Reading the interface of a minibinder against a DUF4262 protein

The surface this binder covers, on a DUF4262 domain-containing protein from Georgenia, includes the edge of a beta strand, a neighbouring helix and the tryptophan-bearing stretch at the N-terminus. The 83-residue binder lays its own strand along that edge and sets helices against the rest. Every structure and outcome here is computed, and none has been tested in an experiment.

Target sequence: MCWKCDGWSDEDIRKWFLDTIQAVGWAVCGVERGPNSPPFSYTVGLTRFHDHPELVMSGLDGPDAQPLLDELATHVREGHRYRAGDVITSFSSHRYQVLRVNNPRRLAMAQEIYGLRGARQVNGLQVVWSNHAGQWPWDPGWAEGRRTQELFGRPFPAAA

Starting binder: MRYFFLTSFELLFESLLKKLSEENRKEFKEKLSEFIDFLRENKKASPDDVKAFTEKVFKELGFSDDAKALFRAFIYVLAFKRR

Modelled complex:
């Protein structure tokens, strides 16, 4: 999706993003895959409107992550509170596990809008997805083609 | 810059309908129909044309600030996807 190719300015796009956050309660920011970094996407707005950490997914292109993040954010808007250690199995064929984001400065857009300049403490929760074999990225046999899922926090021990 | 912004057309539409009274929903549907016709007749409509349409609707209708933000976000995405 190339807004600038169609003549939209950076200011127009930013205004659209801010309008969406104000009106819906969040919007999704995607970070493209880099040479040495997998893609990741996160919500911007849950801090302000729901007093909830932003939700993060890694290892999926933005269009694949966005509907998942929107569904989870909708549950937050409806009153659900996600916490580190949660396991989610009910909305998708994949299992999901929630980790605390150790370095919330990675959520640069949320920090810019609500963090230091907005005087709010911005925190994050990563929603980690299992592969088709039901394995987590920290499992010894983890594989999912060429996809790499970056962990933004420490996983919980399975034996606990 | 390696970031981009994502949207759900359905989420914007649903959120907008929830913010509108029944009378404003009728007016919104009317303006949406006008906008769709405008896009069909003006396939080369620019972002400035889309902005002008949006501001005209705001001058004519008494939407709340939240409804205006939703309408603008929805219309911009509709125009973008229809090209």
């Amino acid at each position: 999706m190339c807004w600038k190719c169609d003549g939209w300015s950076d200011e127009d796009i930013r205004k659209w993003f801010l309008d969406t956050i104000q009106a819906v309660g969040w919007a999704v920011c995607g970070v493209e895959r880099g040479p040495n970094s997998p893609p990741f996407s996160y919500t911007v707005g849950l801090t302000r409107f729901h007093d909830h950490p932003e939700l993060v997914m890694s290892g999926l292109d933005g269009p694949d992550a966005q509907p998942l993040l929107d569904e989870l954010a909708t549950h937050v808007r409806e009153g659900h509170r996600y916490r580190a250690g949660d396991v989610i199995t009910s909305f998708s064929s994949h299992r999901y596990q929630v980790l605390r984001v150790n370095n919330p400065r990675r959520l640069a857009m949320a920090q810019e809008i609500y963090g230091l300049r907005g005087a709010r403490q911005v925190n994050g929760l990563q929603v980690v997805w299992s592969n088709h074999a039901g394995q987590w990225p920290w499992d010894p046999g983890w594989a999912e083609g060429r996809r790499t899922q970056e962990l933004f926090g420490r996983p919980f021990p399975a034996a606990a | 810059m390696r970031y981009f912004f994502l949207t759900s057309f359905e989420l914007l539409f649903e959120s907008l309908l929830k913010k509108l009274s029944e009378e404003n929903r009728k007016e919104f549907k009317e303006k949406l129909s006008e906008f769709i016709d405008f896009l069909r007749e003006n396939k080369k409509a620019s972002p400035d044309d889309v902005k002008a349409f949006t501001e005209k609707v705001f001058k004519e209708l008494g939407f709340s600030d939240d409804a205006k933000a939703l309408f603008r976000a929805f219309i911009y995405v509709l125009a973008f996807k229809r090209r």

Each round makes a few replacements in the parent sequence, meaning the best design so far, and is compared with it. Replacements are always in the binder, and the residues they touch are the target's.

1. The first round combines T7A and K19R. Binder T7, just past the strand, rests against target W16 and hydrogen bonds to Q66 through the backbone, while K19 only grazes A23. The pair comes out ahead in the prediction and is carried forward. A7 lies against both W16 and T20, and R19 touches A23 and hydrogen bonds to the backbone of Q22 and A23. Arginine offers more hydrogen-bond donors than lysine, which may suit the exposed carbonyls at a helix end, but either replacement could explain the gain.

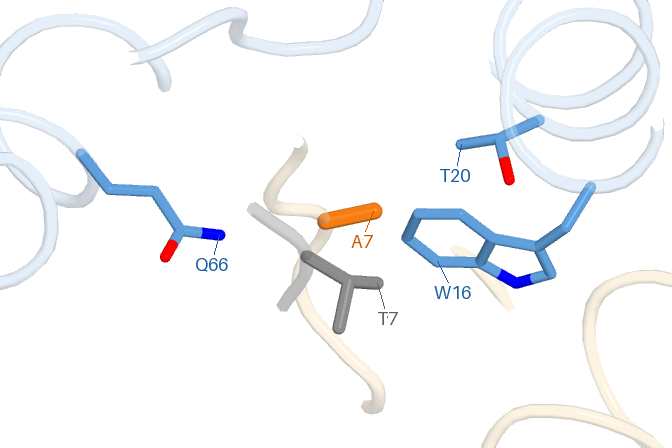
T7A with target W16, T20 and Q66, the old side chain in gray, the new one in orange and the target's residues in blue. In every panel, a dashed line is a polar contact in that particular model; the text goes by what most predictions agree on, which may be fewer bonds.

2. Next come L11R, P47A and Y76M. In the binder's first helix, L11 touches target V24, W26 and D70. P47 in the third helix meets G7 and W8, and Y76 in the fourth lies against W3, W8 and W16. The prediction puts this design ahead, so it becomes the parent sequence. R11 keeps V24 and hydrogen bonds to T74, although it sits near the like charge of R77. A47 adds a backbone hydrogen bond to D6, plausibly because alanine has the amide hydrogen that proline lacks. M76 still touches W8 and W16. The three share the credit.

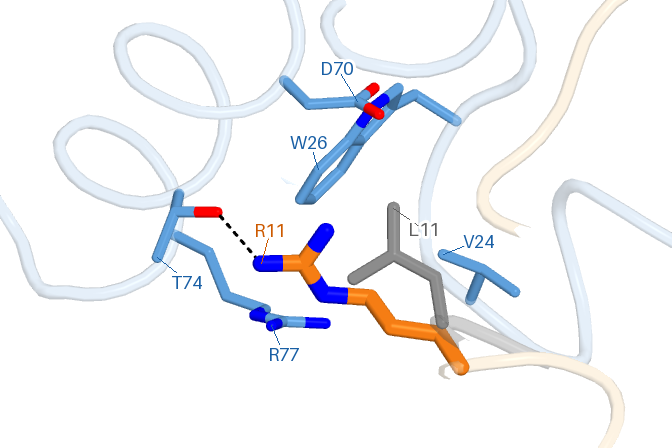
L11R beside target V24, W26, D70, T74 and R77.

3. This round makes F4T, L6M and S8G. Binder F4 and L6 pair through their backbones with target G30 and V28. F4 also touches E32 and P63, L6 touches V28, G62, P63 and Q66, and S8 brushes Q66 and D70. The result falls far behind in the prediction. Both backbone bonds survive and M6 keeps leucine's partners, while T4 loses P63. The contacts hardly explain so large a drop, though glycine might loosen the loop after the strand.

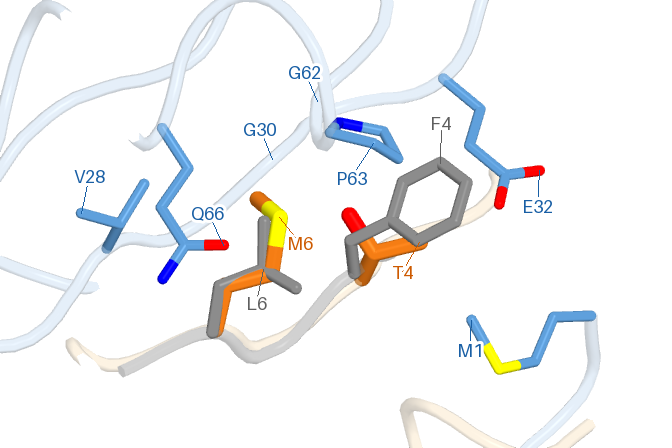
L6M and F4T along target V28, G30, E32, G62, P63 and Q66.

4. Three aromatic side chains go in with A47F, M76Y and V77Y. Binder A47 bonds to the backbone of target D6 and touches G7 and W8, M76 contacts W8 and W16, and V77 meets W16. This design comes out far behind, and the prediction cannot place it reliably on the target, so there are no new contacts to read. Crowding around the tryptophans is a reasonable guess. Tyrosine at 76 was present in the starting binder, which points more toward the other two replacements or the combination.

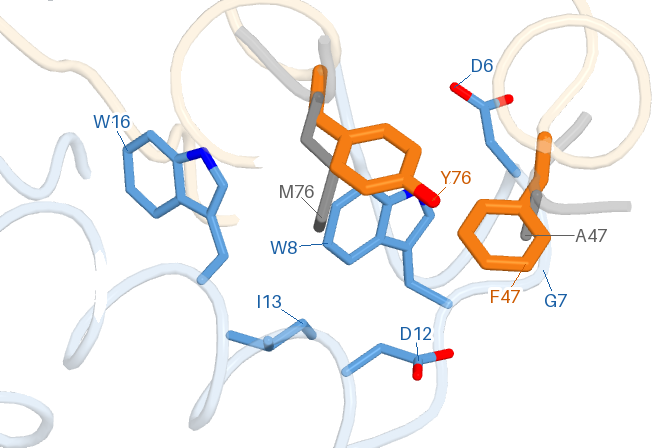
M76Y and A47F near target D6, G7, W8, D12, I13 and W16.

5. Now try M1N, F5P and K31R. Binder M1 touches target V31, the strand residue F5 lies among W3, I13, W16, F17 and M109, and K31 has no lasting target contact. The set comes out ahead in the prediction and is the new parent sequence. N1 keeps V31 and adds a hydrogen bond to S37, while R31 stays out of the interface. P5 still touches I13, W16 and F17, and binder Y3 picks up I13, M109 and a backbone hydrogen bond to W3. Proline often disrupts strands, but here the pairing runs through its neighbours, so its compact ring may fit at little cost. Its own contribution is not isolated.

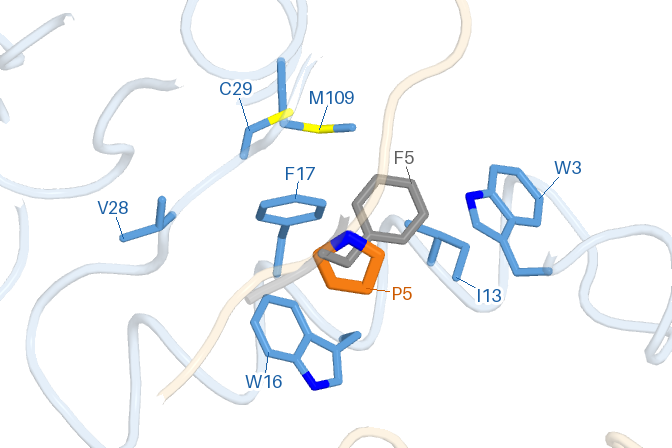
F5P among target W3, I13, W16, F17 and M109.

6. The replacements are F4R and R83S. Binder F4 contacts target M1, G30, V31 and E32 and pairs with the G30 backbone, whereas R83, at the C-terminus, holds no consistent contact. The prediction is about level, and the parent sequence stays. R4 keeps the backbone bond and touches only G30, and S83 remains free. An aromatic ring appears dispensable at position 4.

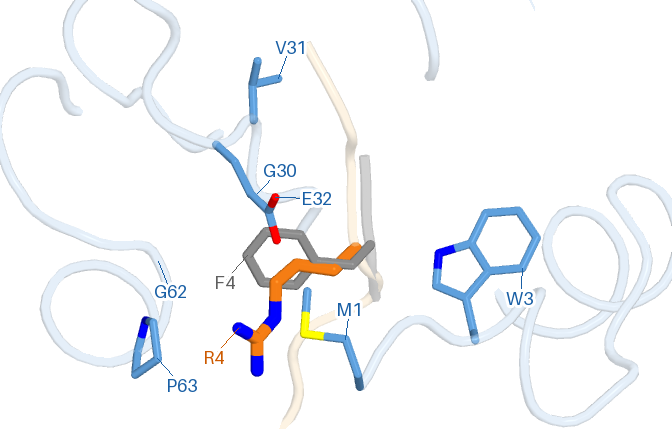
F4R with target M1, G30, V31, E32 and P63.

7. Two hydrophobic side chains grow with V50I and A73L. Binder V50 touches target W8. A73, in the fourth helix, sits against W16 and T20, with a backbone hydrogen bond to W16. In the prediction the pair lands far behind. I50 still meets W8, and L73 still meets W16 and T20, but the hydrogen bond is gone. Binder Y3 also loses its packing with W3 and I13, and R11 loses a salt bridge to D70. Extra bulk may be shifting the binder, though either replacement could be responsible.

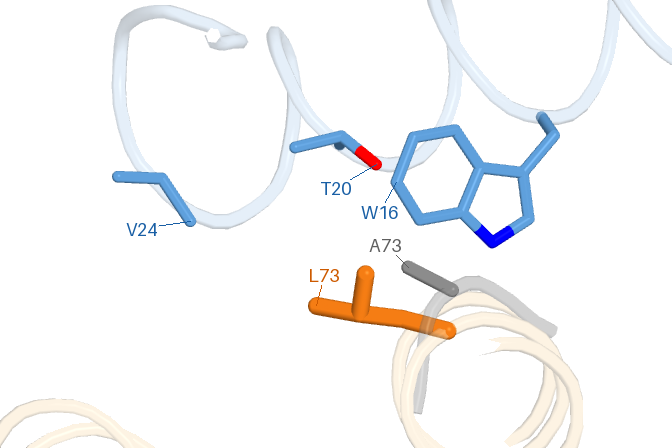
A73L facing target W16, T20 and V24.

8. Here F4R returns, with Y3I and L70A. Binder Y3 touches target W3, I13, C29 and M109 and hydrogen bonds to W3 and D10. F4 has the contacts it had in round 6, and L70 rests on A23. This combination comes out ahead in the prediction and takes over as the parent sequence. I3 touches only C29, R4 keeps the G30 bond and meets M1 and P63, and A70 just skims A23. Meanwhile binder R11 and L12 gain contact with V24, and S15 hydrogen bonds to the A23 backbone. Smaller side chains may let the first helix settle closer. Since F4R made little difference earlier, Y3I and L70A are the likelier contributors.

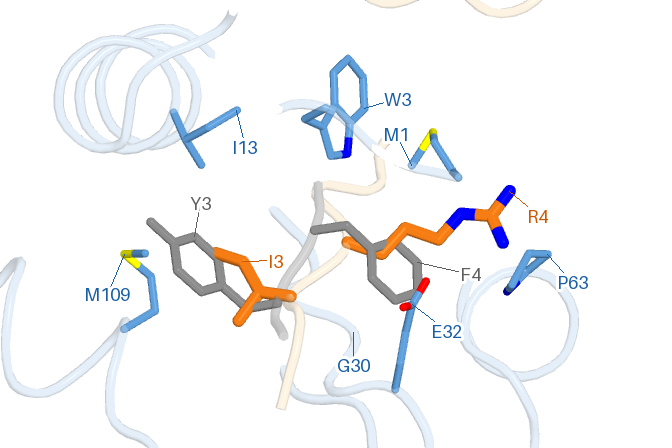
F4R and Y3I near target M1, W3, I13, G30, E32, P63 and M109.

9. This round brings R2K, S8P and A47Y. Binder R2 touches target C2 and E32 and pairs with the E32 backbone, S8 lightly brushes Q66 and D70, and A47 sits at D6, G7 and W8. Far behind is where the prediction leaves it. K2 keeps E32, and P8 now touches W16 and T20. Y47 hydrogen bonds to D12 but gives up all of alanine's contacts, while binder K44 loses its salt bridge to D6 and V50 loses W8. Together with round 4, this suggests that a large ring at 47 fits poorly, although proline at 8 may also matter.

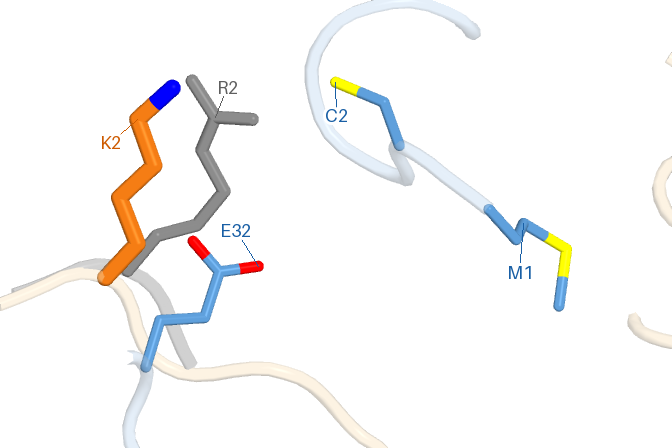
R2K next to target M1, C2 and E32.

10. The next set is R2H, L6Y and D65E. Binder R2 contacts target C2 and E32, L6 pairs with V28 and touches G62 and Q66, and D65 grazes Q22. It comes out neither ahead nor behind in the prediction, so the parent sequence stands. H2 and Y6 preserve the backbone bonds, Y6 adds G30 and P63, and E65 makes no regular contact. There seems to be room for a ring at 6, with no evident reward.

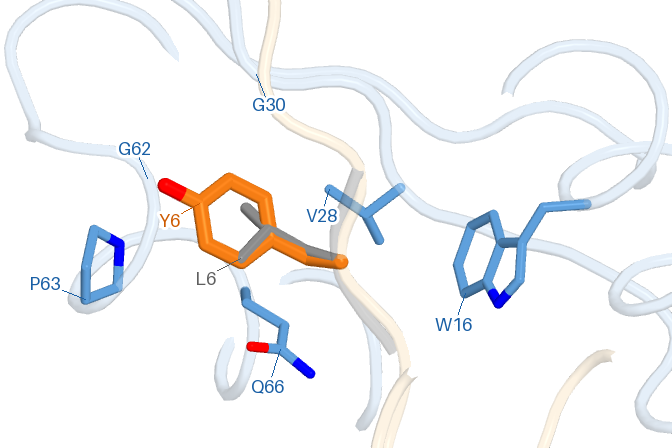
L6Y with target V28, G30, G62, P63 and Q66.

11. Then come L6G, K44V and M76W. Binder L6 lies against target V28, G62 and Q66, K44 forms a salt bridge with D6, and M76 touches W3, W8 and W16. The prediction shows essentially a tie, and nothing is carried forward. G6 retains only the backbone bond to V28, V44 scarcely reaches D6, and W76 contacts M1, W8, I13 and W16. Unless gains and losses cancel, neither the side chain at 6 nor that salt bridge is essential.

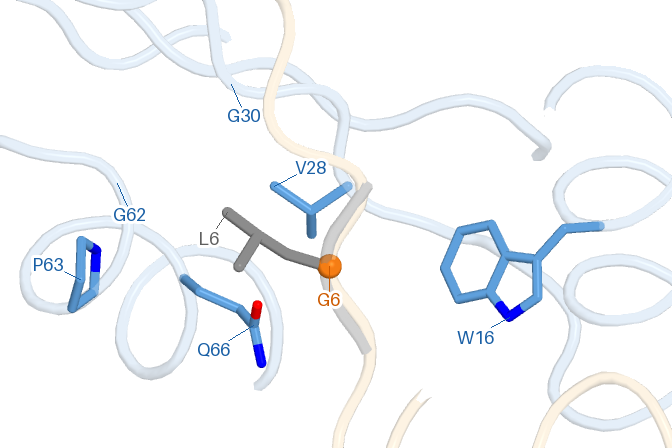
L6G with target V28, G30, G62, P63 and Q66.

12. L6Y appears again, now with A73R. Binder L6 has the same partners as before, and A73 touches target D19 and T20 and bonds to W16 through the backbone. This pair trails far behind in the prediction. Y6 makes the contacts it made in round 10, and R73 keeps alanine's and adds A23. However, binder R11 loses its salt bridge to D70 and L12 loses V24. Because L6Y was tolerated before, A73R is the main suspect, perhaps because its bulk displaces the first helix.

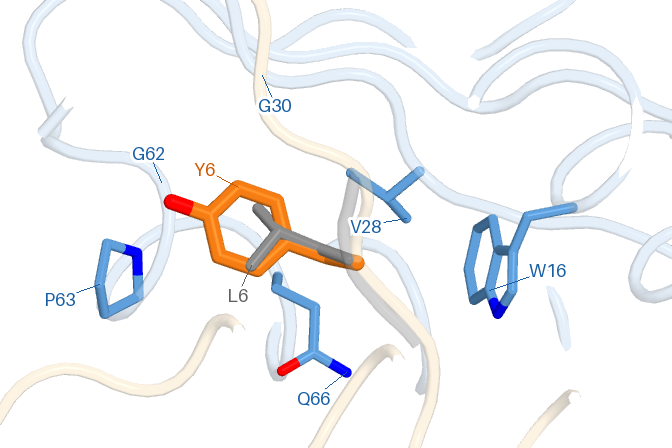
L6Y beside target W16, V28, G30, G62, P63 and Q66.

13. This round tries R4K, R72N and A73I. Binder R4 touches target M1 and P63 and pairs with G30. R72 forms a salt bridge with D19 while lying against the like-charged K15, and A73 sits at W16, D19 and T20. The design comes out behind in the prediction. K4 keeps the G30 bond and gains a salt bridge to E32, N72 loses touch with the target, and I73 keeps alanine's partners. Binder L12 and S15 no longer rest on V24 and A23. Bulk at 73 or the lost D19 salt bridge could account for it.

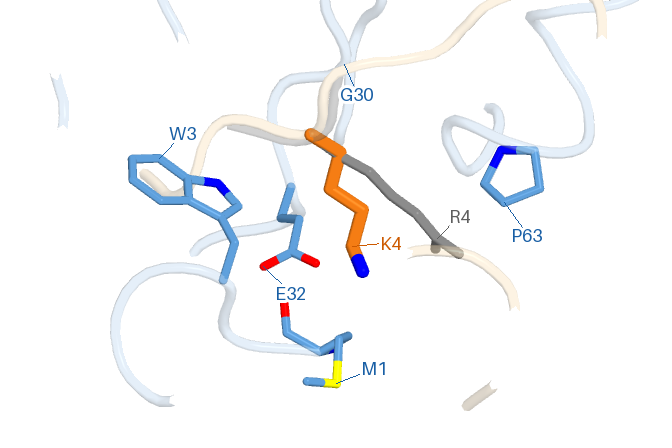
R4K near target M1, G30, E32 and P63.

14. The pair here is V50Y and A73G. Binder V50 touches target W8, and A73 has its usual contacts with W16, D19 and T20. Little changes in the prediction, and the parent sequence is kept. Y50 still meets W8, while G73 retains only the hydrogen bond to W16. Position 73 apparently tolerates shrinking. Position 50 accepts a ring here, which shifts suspicion for round 7 toward A73L.

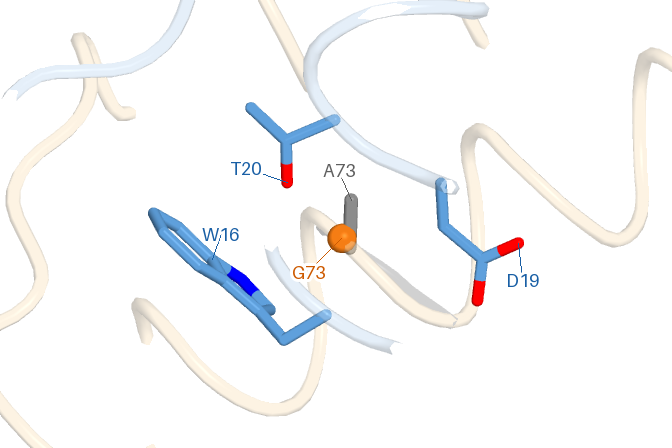
A73G facing target W16, D19 and T20.

15. This round combines L12D, A45Y and A73F. Binder L12 rests on target V24, A45 lightly touches D6, and A73 again sits at W16, D19 and T20. The prediction places the design far behind. D12 puts a charge against hydrophobic V24, Y45 makes no lasting contact, and F73 touches W16, T20 and V24 without the hydrogen bond. Binder R11 loses its contact with V24, and S15 loses A23. Bulk at 73 fits the earlier pattern, though the aspartate may also hurt.

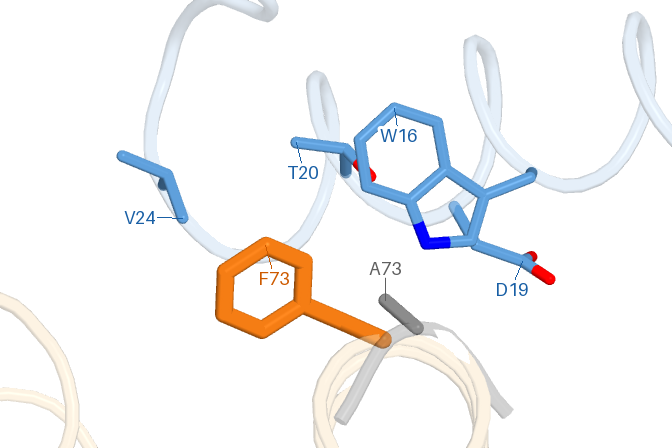
A73F against target W16, D19, T20 and V24.

The best design overall is the one from round 8, which also carries the replacements of rounds 1, 2 and 5. It comes out far ahead of the starting binder in the prediction, with a confidently modelled interface.

Final binder: NRIRPLASFERLFESLLKRLSEENRKEFKERLSEFIDFLRENKKASADDVKAFTEKVFKELGFSDDAKAAFRAFIMVLAFKRR

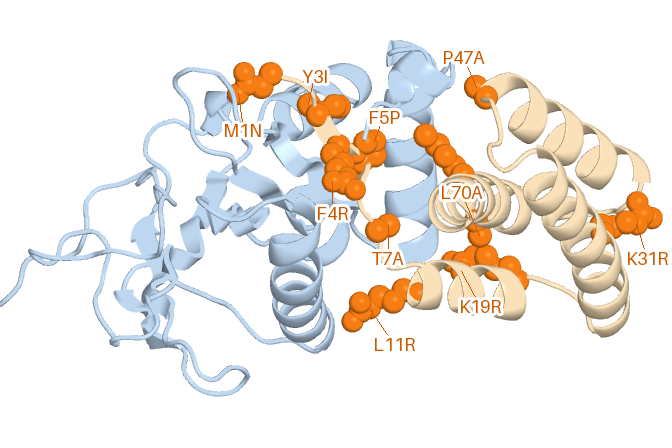
The whole final complex, with the target in pale blue, the binder in pale orange and the side chains that differ from the start as orange spheres.

What the predictions favor is a binder strand whose positions 2, 4 and 6 pair with the backbone of target E32, G30 and V28, with considerable freedom in their side chains. Around target W16 they favor compact residues at binder positions 5 and 7, valine at 77, and methionine or an aromatic at 76. Alanine at binder 47 suits the backbone of target D6 and the neighbouring W8. In the first helix, the favored design has leucine at 12 against target V24 and arginine at 11 reaching D70 and T74. Another arginine, at 72, pairs with target D19.

The clearest preference is for alanine or glycine at binder 73, since every design with a larger residue there falls behind. Large rings at 47, glycine or proline at 8, and aspartate at 12 also look best avoided, although each is seen only alongside other replacements.